# Fitting a nanobody to the charged loop of a bacterial cupin

The target is a bacterial cupin domain-containing protein, and the sequence here may be just one domain of it. The site centers on a loop rich in charged side chains, together with the strands nearby.

Target sequence: MLKNLRDCEEFIAGDGSILRELLHRDKTEVPIRYSLAHAKVPQGGRTKPHKLKATEVYYIITGRGLMHIDAESFEVGPDSAVLIPPDSMQYIENTADCDLVFLCIVDPAWRQEDEQVVGC

Starting nanobody: QVQLVESGGGLVRPGGSLRLSCAASGSVSSLAVMGWYRQAPGKQRELVARITKFGFTDYADSVKGRFTISRDNAKNAVYLQMNSLKPEDTAVYYCNAKDANNLRPDYWGQGTQVTVSS

The predicted pose of the binder on its target:
């Protein structure tokens, strides 16, 4: 199976990032355990603080950011991989003057029921 | 727009069986997942079983081995065979469908009561 990003619908995720779903176990003929998405945070933006019951990985393609996981923060840039433990408070800030673009891997595959936007 | 209609609920004794049916109508060509949730009085709605368009299933631990979900893609229908029913299975059972398009909300039926009682 081949999925081209240009053929994926763009939508606003619960955390406010601009998302395109590439692969999800509910929509594939192979019972993959994970999901894969493409995310974008525009210049000056950040994601909303949120928790996810699944394990998440961000892999940064373009831009620079400040990743927040609970009380810690890390600068990230291209080729950075970030492991986000389940149930941790997370958000990422775009610190560059271009889009922050990254892949999201979620295992088990992302579900609305597993996500909670926090602190509003 | 999708409408879901459940049937097959009722009163049954412990150890008995029921078969729930749910038919989808309307704009049904893109339904990726169909399934059943249940809500007992005073409890949160919980997943019972779900099945993808490709036939992959997920079950709540409490119903594994007793309940079987199946799906007829041509009829856009989903079925739940419930065997070895227990009083703890008493709840309102809701049909659910998820669109492949993440911009569309989930669809829900009105619910059907299942009561397991002596």

The loop runs from target His24 to Pro31. At the start, the nanobody meets it with all three of its binding loops, or CDRs. In CDR1, Val33 rests on target Asp26. In CDR2, Arg50 and Asp58 form salt bridges with target Asp26 and Arg25, while Phe54 and Phe56 lie along the loop. CDR3 touches target Lys27 and reaches out to Glu9, Phe11 and Glu21.

Every structure and every shift in binding here is computed, not measured. Each round edits the best design so far, and only an improvement is carried forward.

## The CDR3 tip and the CDR2 face

Is the Asn102Gly variant predicted to bind worse than the starting nanobody? Yes, worse. In CDR3, Asn102 leans on target Phe11 and hydrogen-bonds to Glu21 and Lys27. Glycine has no side chain for these jobs and may loosen the loop, though the variant yields no reliable pose in which to check that.

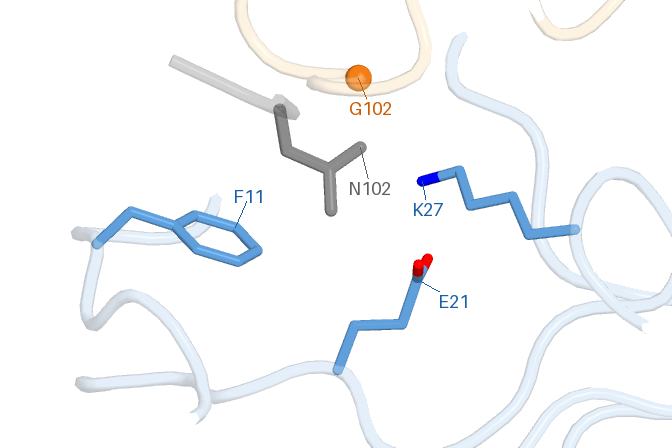
Asn102Gly near target Phe11, Glu21 and Lys27, with the old side chain in gray, the new residue in orange and the target in blue. Dashes in these pictures mark polar contacts in a single prediction; the text counts only contacts that most of the models share.

Does Phe56Arg/Ala100Asp/Pro105Arg at least match the starting design in predicted binding? Yes, it far surpasses it and becomes the best design so far. In CDR2, Phe56 lay against target Glu29 and Pro31. Arginine keeps the Pro31 contact and hydrogen-bonds to the backbone of target Arg25 and Glu29, which may outweigh sitting near Arg25's positive charge. In CDR3, Asp100 retains alanine's backbone hydrogen bond to target Lys27, and Arg105 forms a salt bridge with target Glu9 where proline made no lasting contact.

The pose also shifts. Binder Leu103 settles onto target His24 and Asp26, while binder Asp58 loses its salt bridge and Asn102 its hydrogen bonds. Because the edits arrive together, none can claim the gain alone.

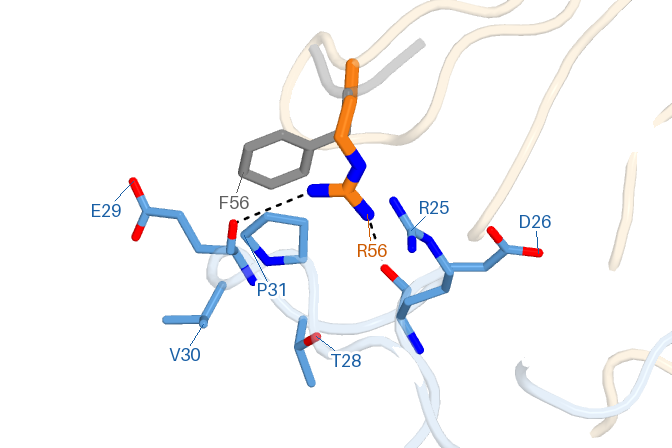
Phe56Arg beside the target loop from Arg25 to Pro31.

True or false: Leu103Trp would boost predicted affinity. False; it drops sharply. This CDR3 leucine nestles against target His24, Asp26 and Lys27. Tryptophan instead touches target Phe11, Ala37 and Trp110 and hydrogen-bonds to Glu21. Its new contacts apparently cannot replace leucine's fit against the loop.

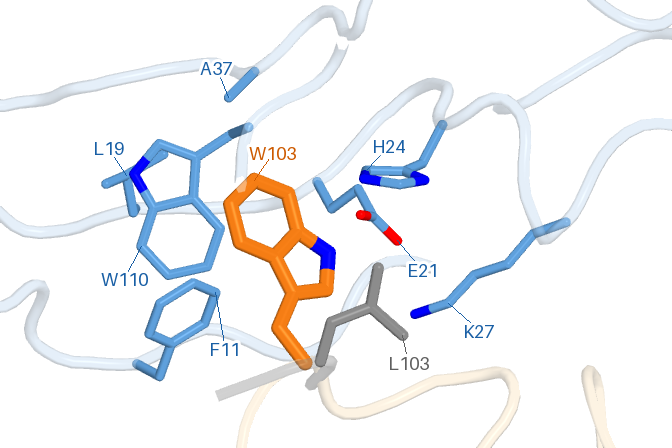
Leu103Trp among target residues including Phe11, Glu21, His24 and Trp110.

## CDR2 along the charged loop

Is Phe54Ile expected to bind worse than the best design so far? Yes, far worse. The binder's phenylalanine spans target Lys27, Thr28 and Glu29, whereas isoleucine reaches only Glu29. Even charged side chains have carbon stems to pack against, and a flat ring probably covers them better than a short, branched group.

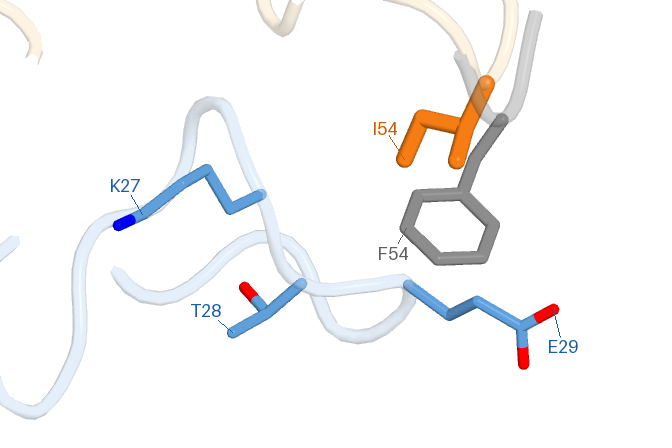
Phe54Ile beside target Lys27, Thr28 and Glu29.

Can Arg50Lys keep up with the best design so far? Yes, predicted binding is about level, so arginine stays. Binder Arg50 forms a salt bridge with target Asp26, while lysine carries the same charge but finds no stable partner. That bridge seems dispensable, although a new backbone hydrogen bond from binder Leu103 to target Glu21 may compensate.

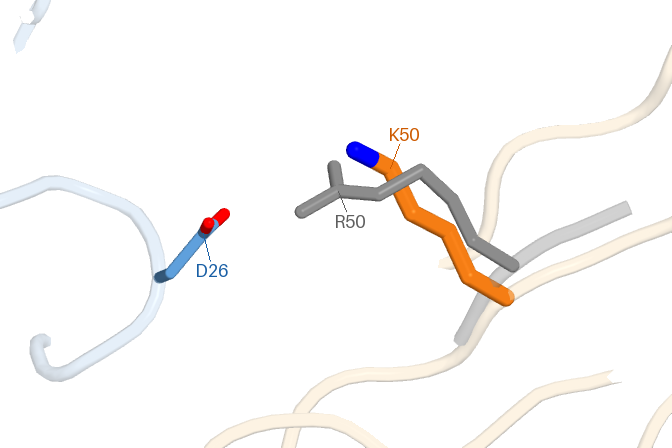
Arg50Lys next to target Asp26.

Would Arg56Pro raise the modelled affinity? No, it goes down. Binder Arg56 hydrogen-bonds to the target loop's backbone and rests on Pro31. Proline can neither donate those bonds nor reach as far, and its loss of contact with the target is the likely cost.

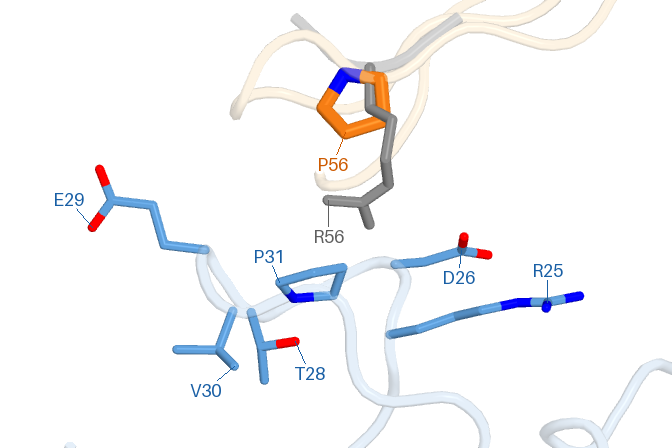
Arg56Pro with the target loop, including Arg25, Glu29 and Pro31.

Does Phe54Leu weaken predicted binding? Yes, by a wide margin. Leucine holds on to target Thr28 and Glu29 but lets go of Lys27. Taken with the isoleucine result, this suggests that a greasy side chain is not enough at binder position 54, and that the ring's shape matters.

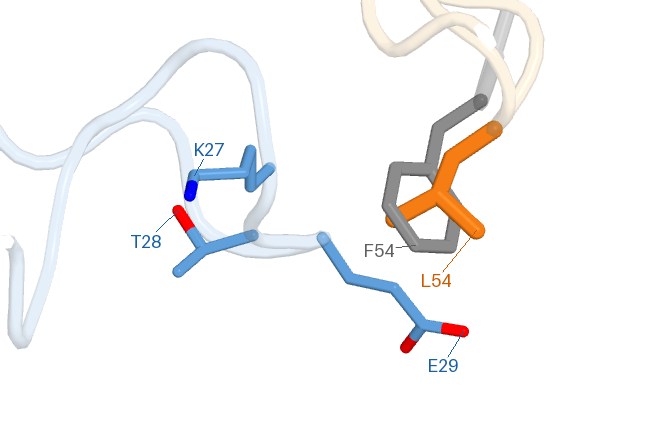
Phe54Leu alongside target Lys27, Thr28 and Glu29.

With the best design so far as the bar, does Thr52Tyr clear it? No, its predicted binding falls short. Binder Thr52 only grazes target Asp26, and tyrosine makes fuller contact. However, binder Arg50 loses its bridge to that aspartate, and Arg56 its bond to the backbone of target Glu29. The larger side chain may be displacing its neighbors.

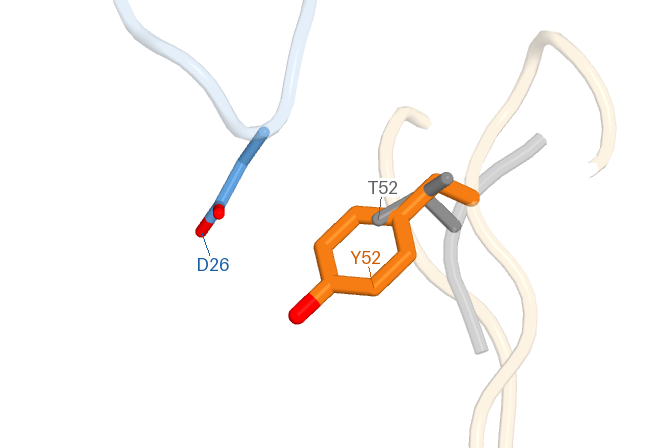
Thr52Tyr beside target Asp26.

## CDR3 and target Glu9

True or false: Arg105Thr would strengthen computed binding. False; it weakens. Threonine gives up the salt bridge to target Glu9 and makes no consistent contact of its own, although binder Arg104 now touches target Ala13. The lost bridge is a tempting explanation, but one substitution cannot establish it.

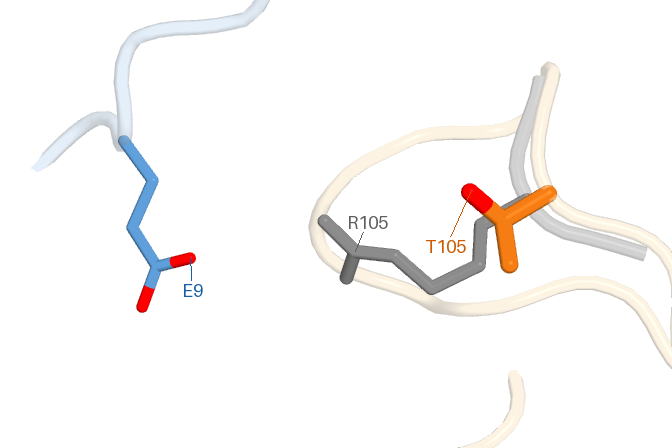
Arg105Thr near target Glu9.

Is Arg105Ile predicted to bind worse than the best design so far? No, they're comparable, and arginine is kept. Isoleucine also loses the bridge to target Glu9, so that loss alone cannot explain the threonine result. Binder Arg104 again meets target Ala13, and this time binder Asn101 hydrogen-bonds to the Glu9 backbone, which may make up the difference.

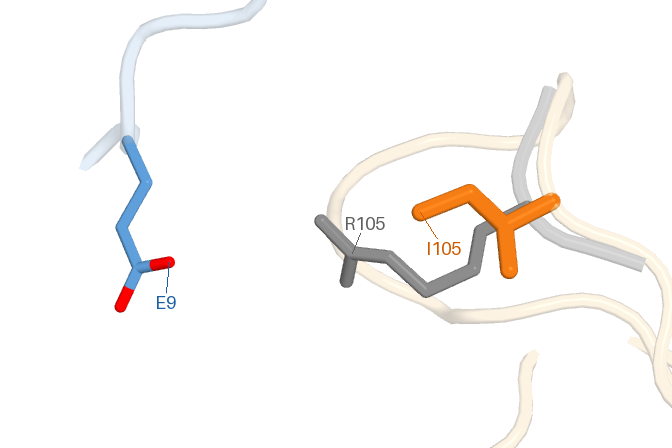
Arg105Ile near target Glu9.

## Across the binding loops

Does Thr52His/Arg56Ser/Asn102Gly hold its own in predicted binding? No, it falls far short. In a shifted pose, binder His52 and Ser56 both touch target Glu29, and Gly102 trades contact with target Phe11 for a backbone bond to Glu21. Gone are the hydrogen bonds of binder Arg56 and the salt bridges of Arg50 and Arg105. The blame cannot be assigned to one edit.

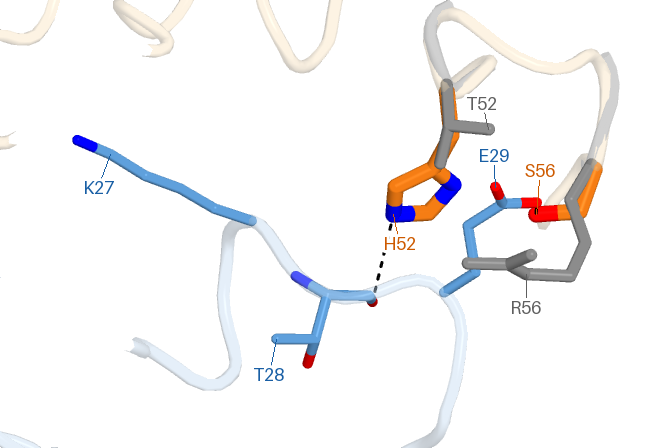
Arg56Ser and Thr52His near target Lys27, Thr28 and Glu29, with the old binder laid onto the new pose.

Would Ala32Gly/Phe54Pro/Arg105Ile lift the expected affinity? No, it falls steeply. In CDR1, glycine loses alanine's light touch on target Asp26 and Lys27, and Ile105 again drops the bridge to target Glu9. Pro54 meets the same target residues as phenylalanine, but without an aromatic face. Since Arg105Ile alone is tolerated, suspicion falls on the other edits or the combination.

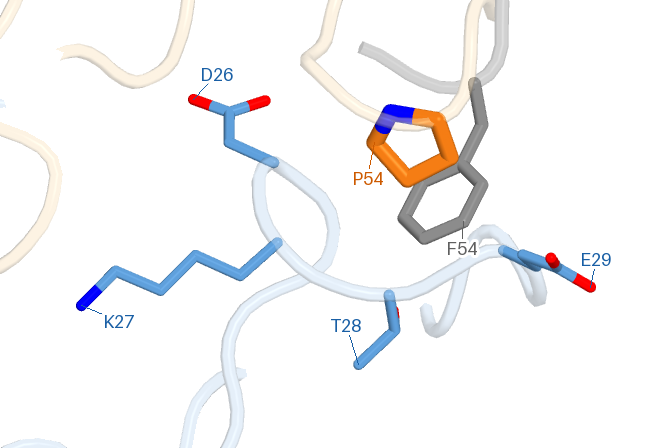
Phe54Pro beside target Asp26 through Glu29.

Is Arg50Gly/Asn101Asp/Asn102His a weaker binder in the predictions? Yes, it is weaker. Gly50 loses the bridge to target Asp26, while His102 keeps target Phe11 and adds Glu21. Asp101 gains a backbone bond to target Lys27 but puts a negative charge against Glu9, where asparagine was neutral. Repulsion is plausible, though this round does not isolate it.

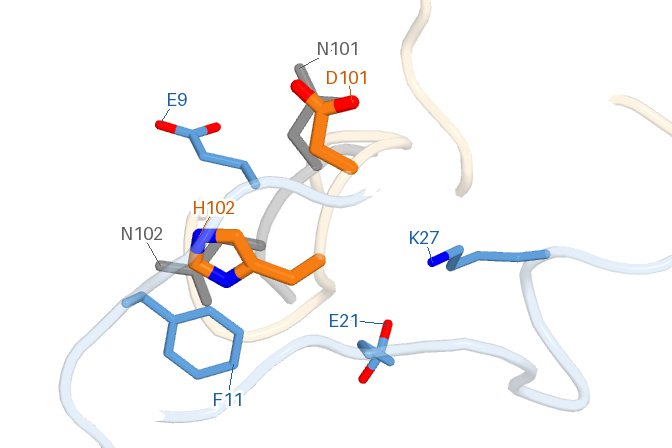
Asn101Asp and Asn102His with target Glu9, Phe11, Glu21 and Lys27.

Does Arg56Leu/Asp100Lys/Leu103Tyr measure up to the best design so far? No, it is predicted to be far worse. All three original residues engage the target loop, Arg56 from CDR2 and Asp100 and Leu103 from CDR3. The edits remove hydrogen-bond donors, reverse a charge and add bulk, but the pose is too uncertain to show what replaces the old contacts.

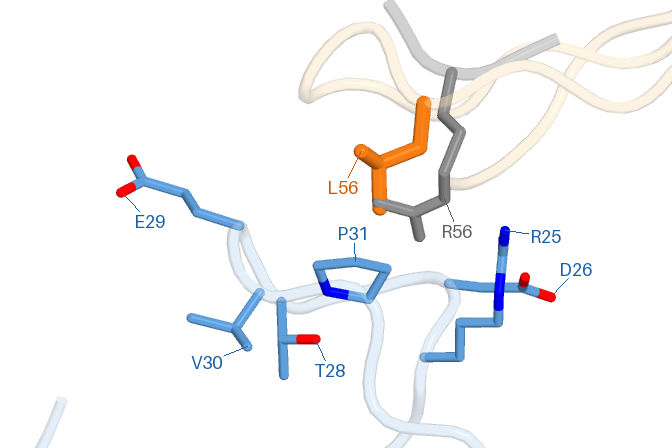
Arg56Leu by the target loop, including Arg25, Glu29 and Pro31.

True or false: Phe54Tyr would boost predicted affinity. True, it goes up, and this becomes the best design so far. Tyrosine keeps the ring and adds a hydroxyl, which may suit such polar surroundings. It covers target Thr28 and Glu29 but no longer Lys27, so that contact is evidently optional here. Binder Leu103 also gains a backbone bond to target Glu21. That bond appeared with Arg50Lys and Thr52Tyr too, so the contacts do not fully explain the gain.

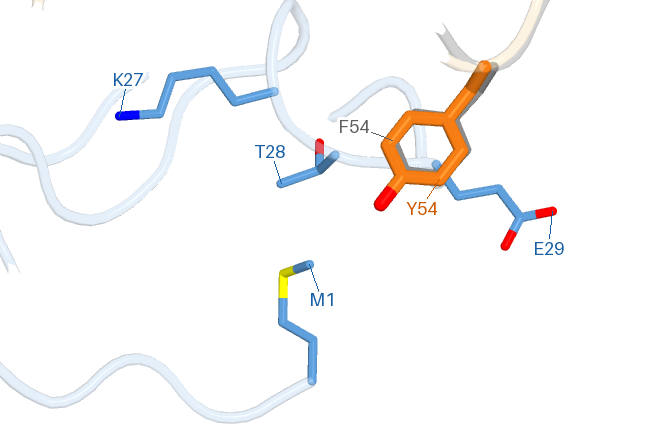
Phe54Tyr with target Met1, Lys27, Thr28 and Glu29.

Is Arg56Trp/Asn102Trp/Arg104Trp expected to bind worse than this tyrosine design? Yes, far worse. Before the edits, binder Arg56 bonds to the backbone of target Arg25, Thr28 and Glu29, and Asn102 touches target Phe11. Binder Arg104 lies against target Phe11, Ala13 and Trp110 and pairs with Glu115. Bulky, uncharged tryptophans probably cannot reproduce this arrangement, but no trustworthy pose emerges to confirm it.

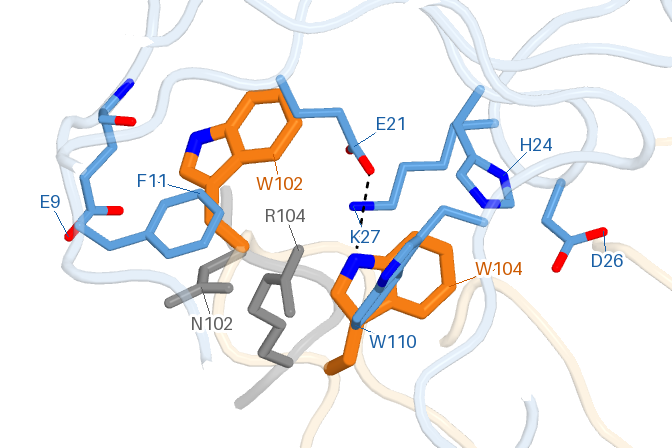
Arg104Trp and Asn102Trp among target residues including Glu9, Phe11, Glu21 and Trp110.

## Around target Lys27

Does Tyr54Trp reach the bar set by the best design so far? No, its modelled binding falls short. Tryptophan touches target Thr28 and Glu29 just as tyrosine does, but binder Leu103 loses its backbone bond to target Glu21. The double ring may be too large to let the rest of the interface sit as before.

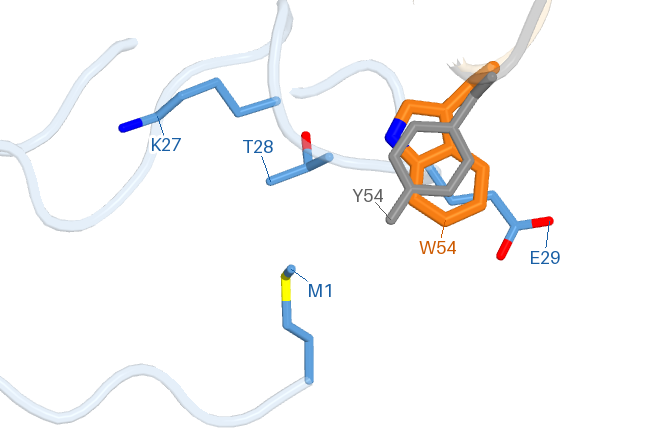
Tyr54Trp with target Met1, Lys27, Thr28 and Glu29.

Would Leu103Phe improve computed affinity? No, it drops a long way. Phenylalanine still meets target His24, Asp26 and Lys27, but loses both the packing and the backbone bond with Glu21. Along with the tryptophan result at this position, that points to a space shaped for leucine and poorly suited to rings.

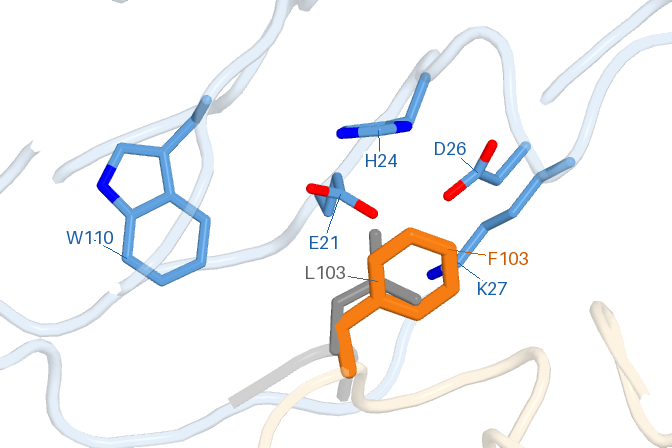
Leu103Phe among target Glu21, His24, Asp26, Lys27 and Trp110.

Does Ala32His make predicted binding worse? Yes, much worse. This CDR1 alanine only brushes target Asp26 and Lys27, and histidine presses against both. Meanwhile, binder Leu103 loses its hold on target Glu21 and Asp26. Filling one gap seems to spoil a more valuable fit nearby.

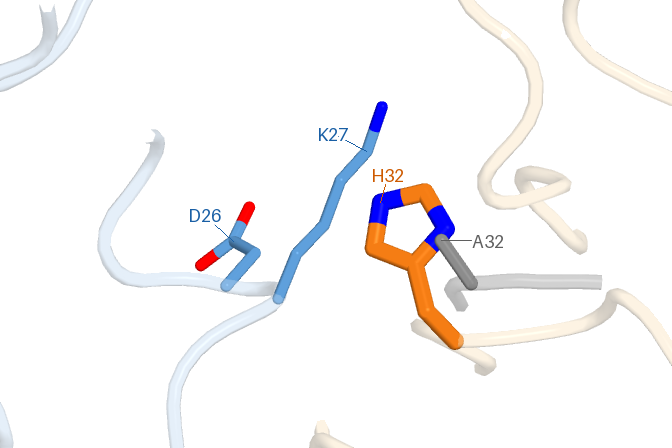
Ala32His beside target Asp26 and Lys27.

## The whole interface

The best design overall carries Phe54Tyr/Phe56Arg/Ala100Asp/Pro105Arg. It is predicted to bind far better than the start, with moderate confidence in the modelled interface.

Final nanobody: QVQLVESGGGLVRPGGSLRLSCAASGSVSSLAVMGWYRQAPGKQRELVARITKYGRTDYADSVKGRFTISRDNAKNAVYLQMNSLKPEDTAVYYCNAKDDNNLRRDYWGQGTQVTVSS

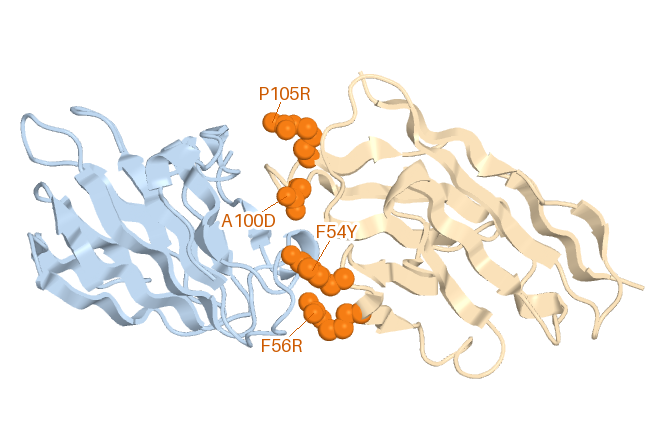
The final complex, with the target in pale blue, the binder in pale orange and side chains that differ from the start as orange spheres.

The predictions favor a binder that holds the target's charged loop with both CDR2 and CDR3. Binder position 54 does best with a single aromatic ring, tyrosine ahead of phenylalanine. Position 56 favors arginine, whose long side chain can hydrogen-bond to the loop's backbone. Position 103 favors leucine, tucked among target Glu21, His24, Asp26 and Lys27.

Around that core, binder Asn102 is worth keeping against target Phe11. Binder Arg104 links target Phe11, Trp110 and Glu115, though neither it nor Asp100 is tested alone. The salt bridges of binder Arg50 and Arg105 look more negotiable, since each can be lost without a predicted penalty, depending on the replacement.

The predictions argue against aliphatic side chains or tryptophan at binder position 54, proline at 56, glycine at 102, aromatic rings at 103 and added bulk at 32 or 52. On this target, a larger side chain often gains contacts of its own while disturbing others that seem to matter more.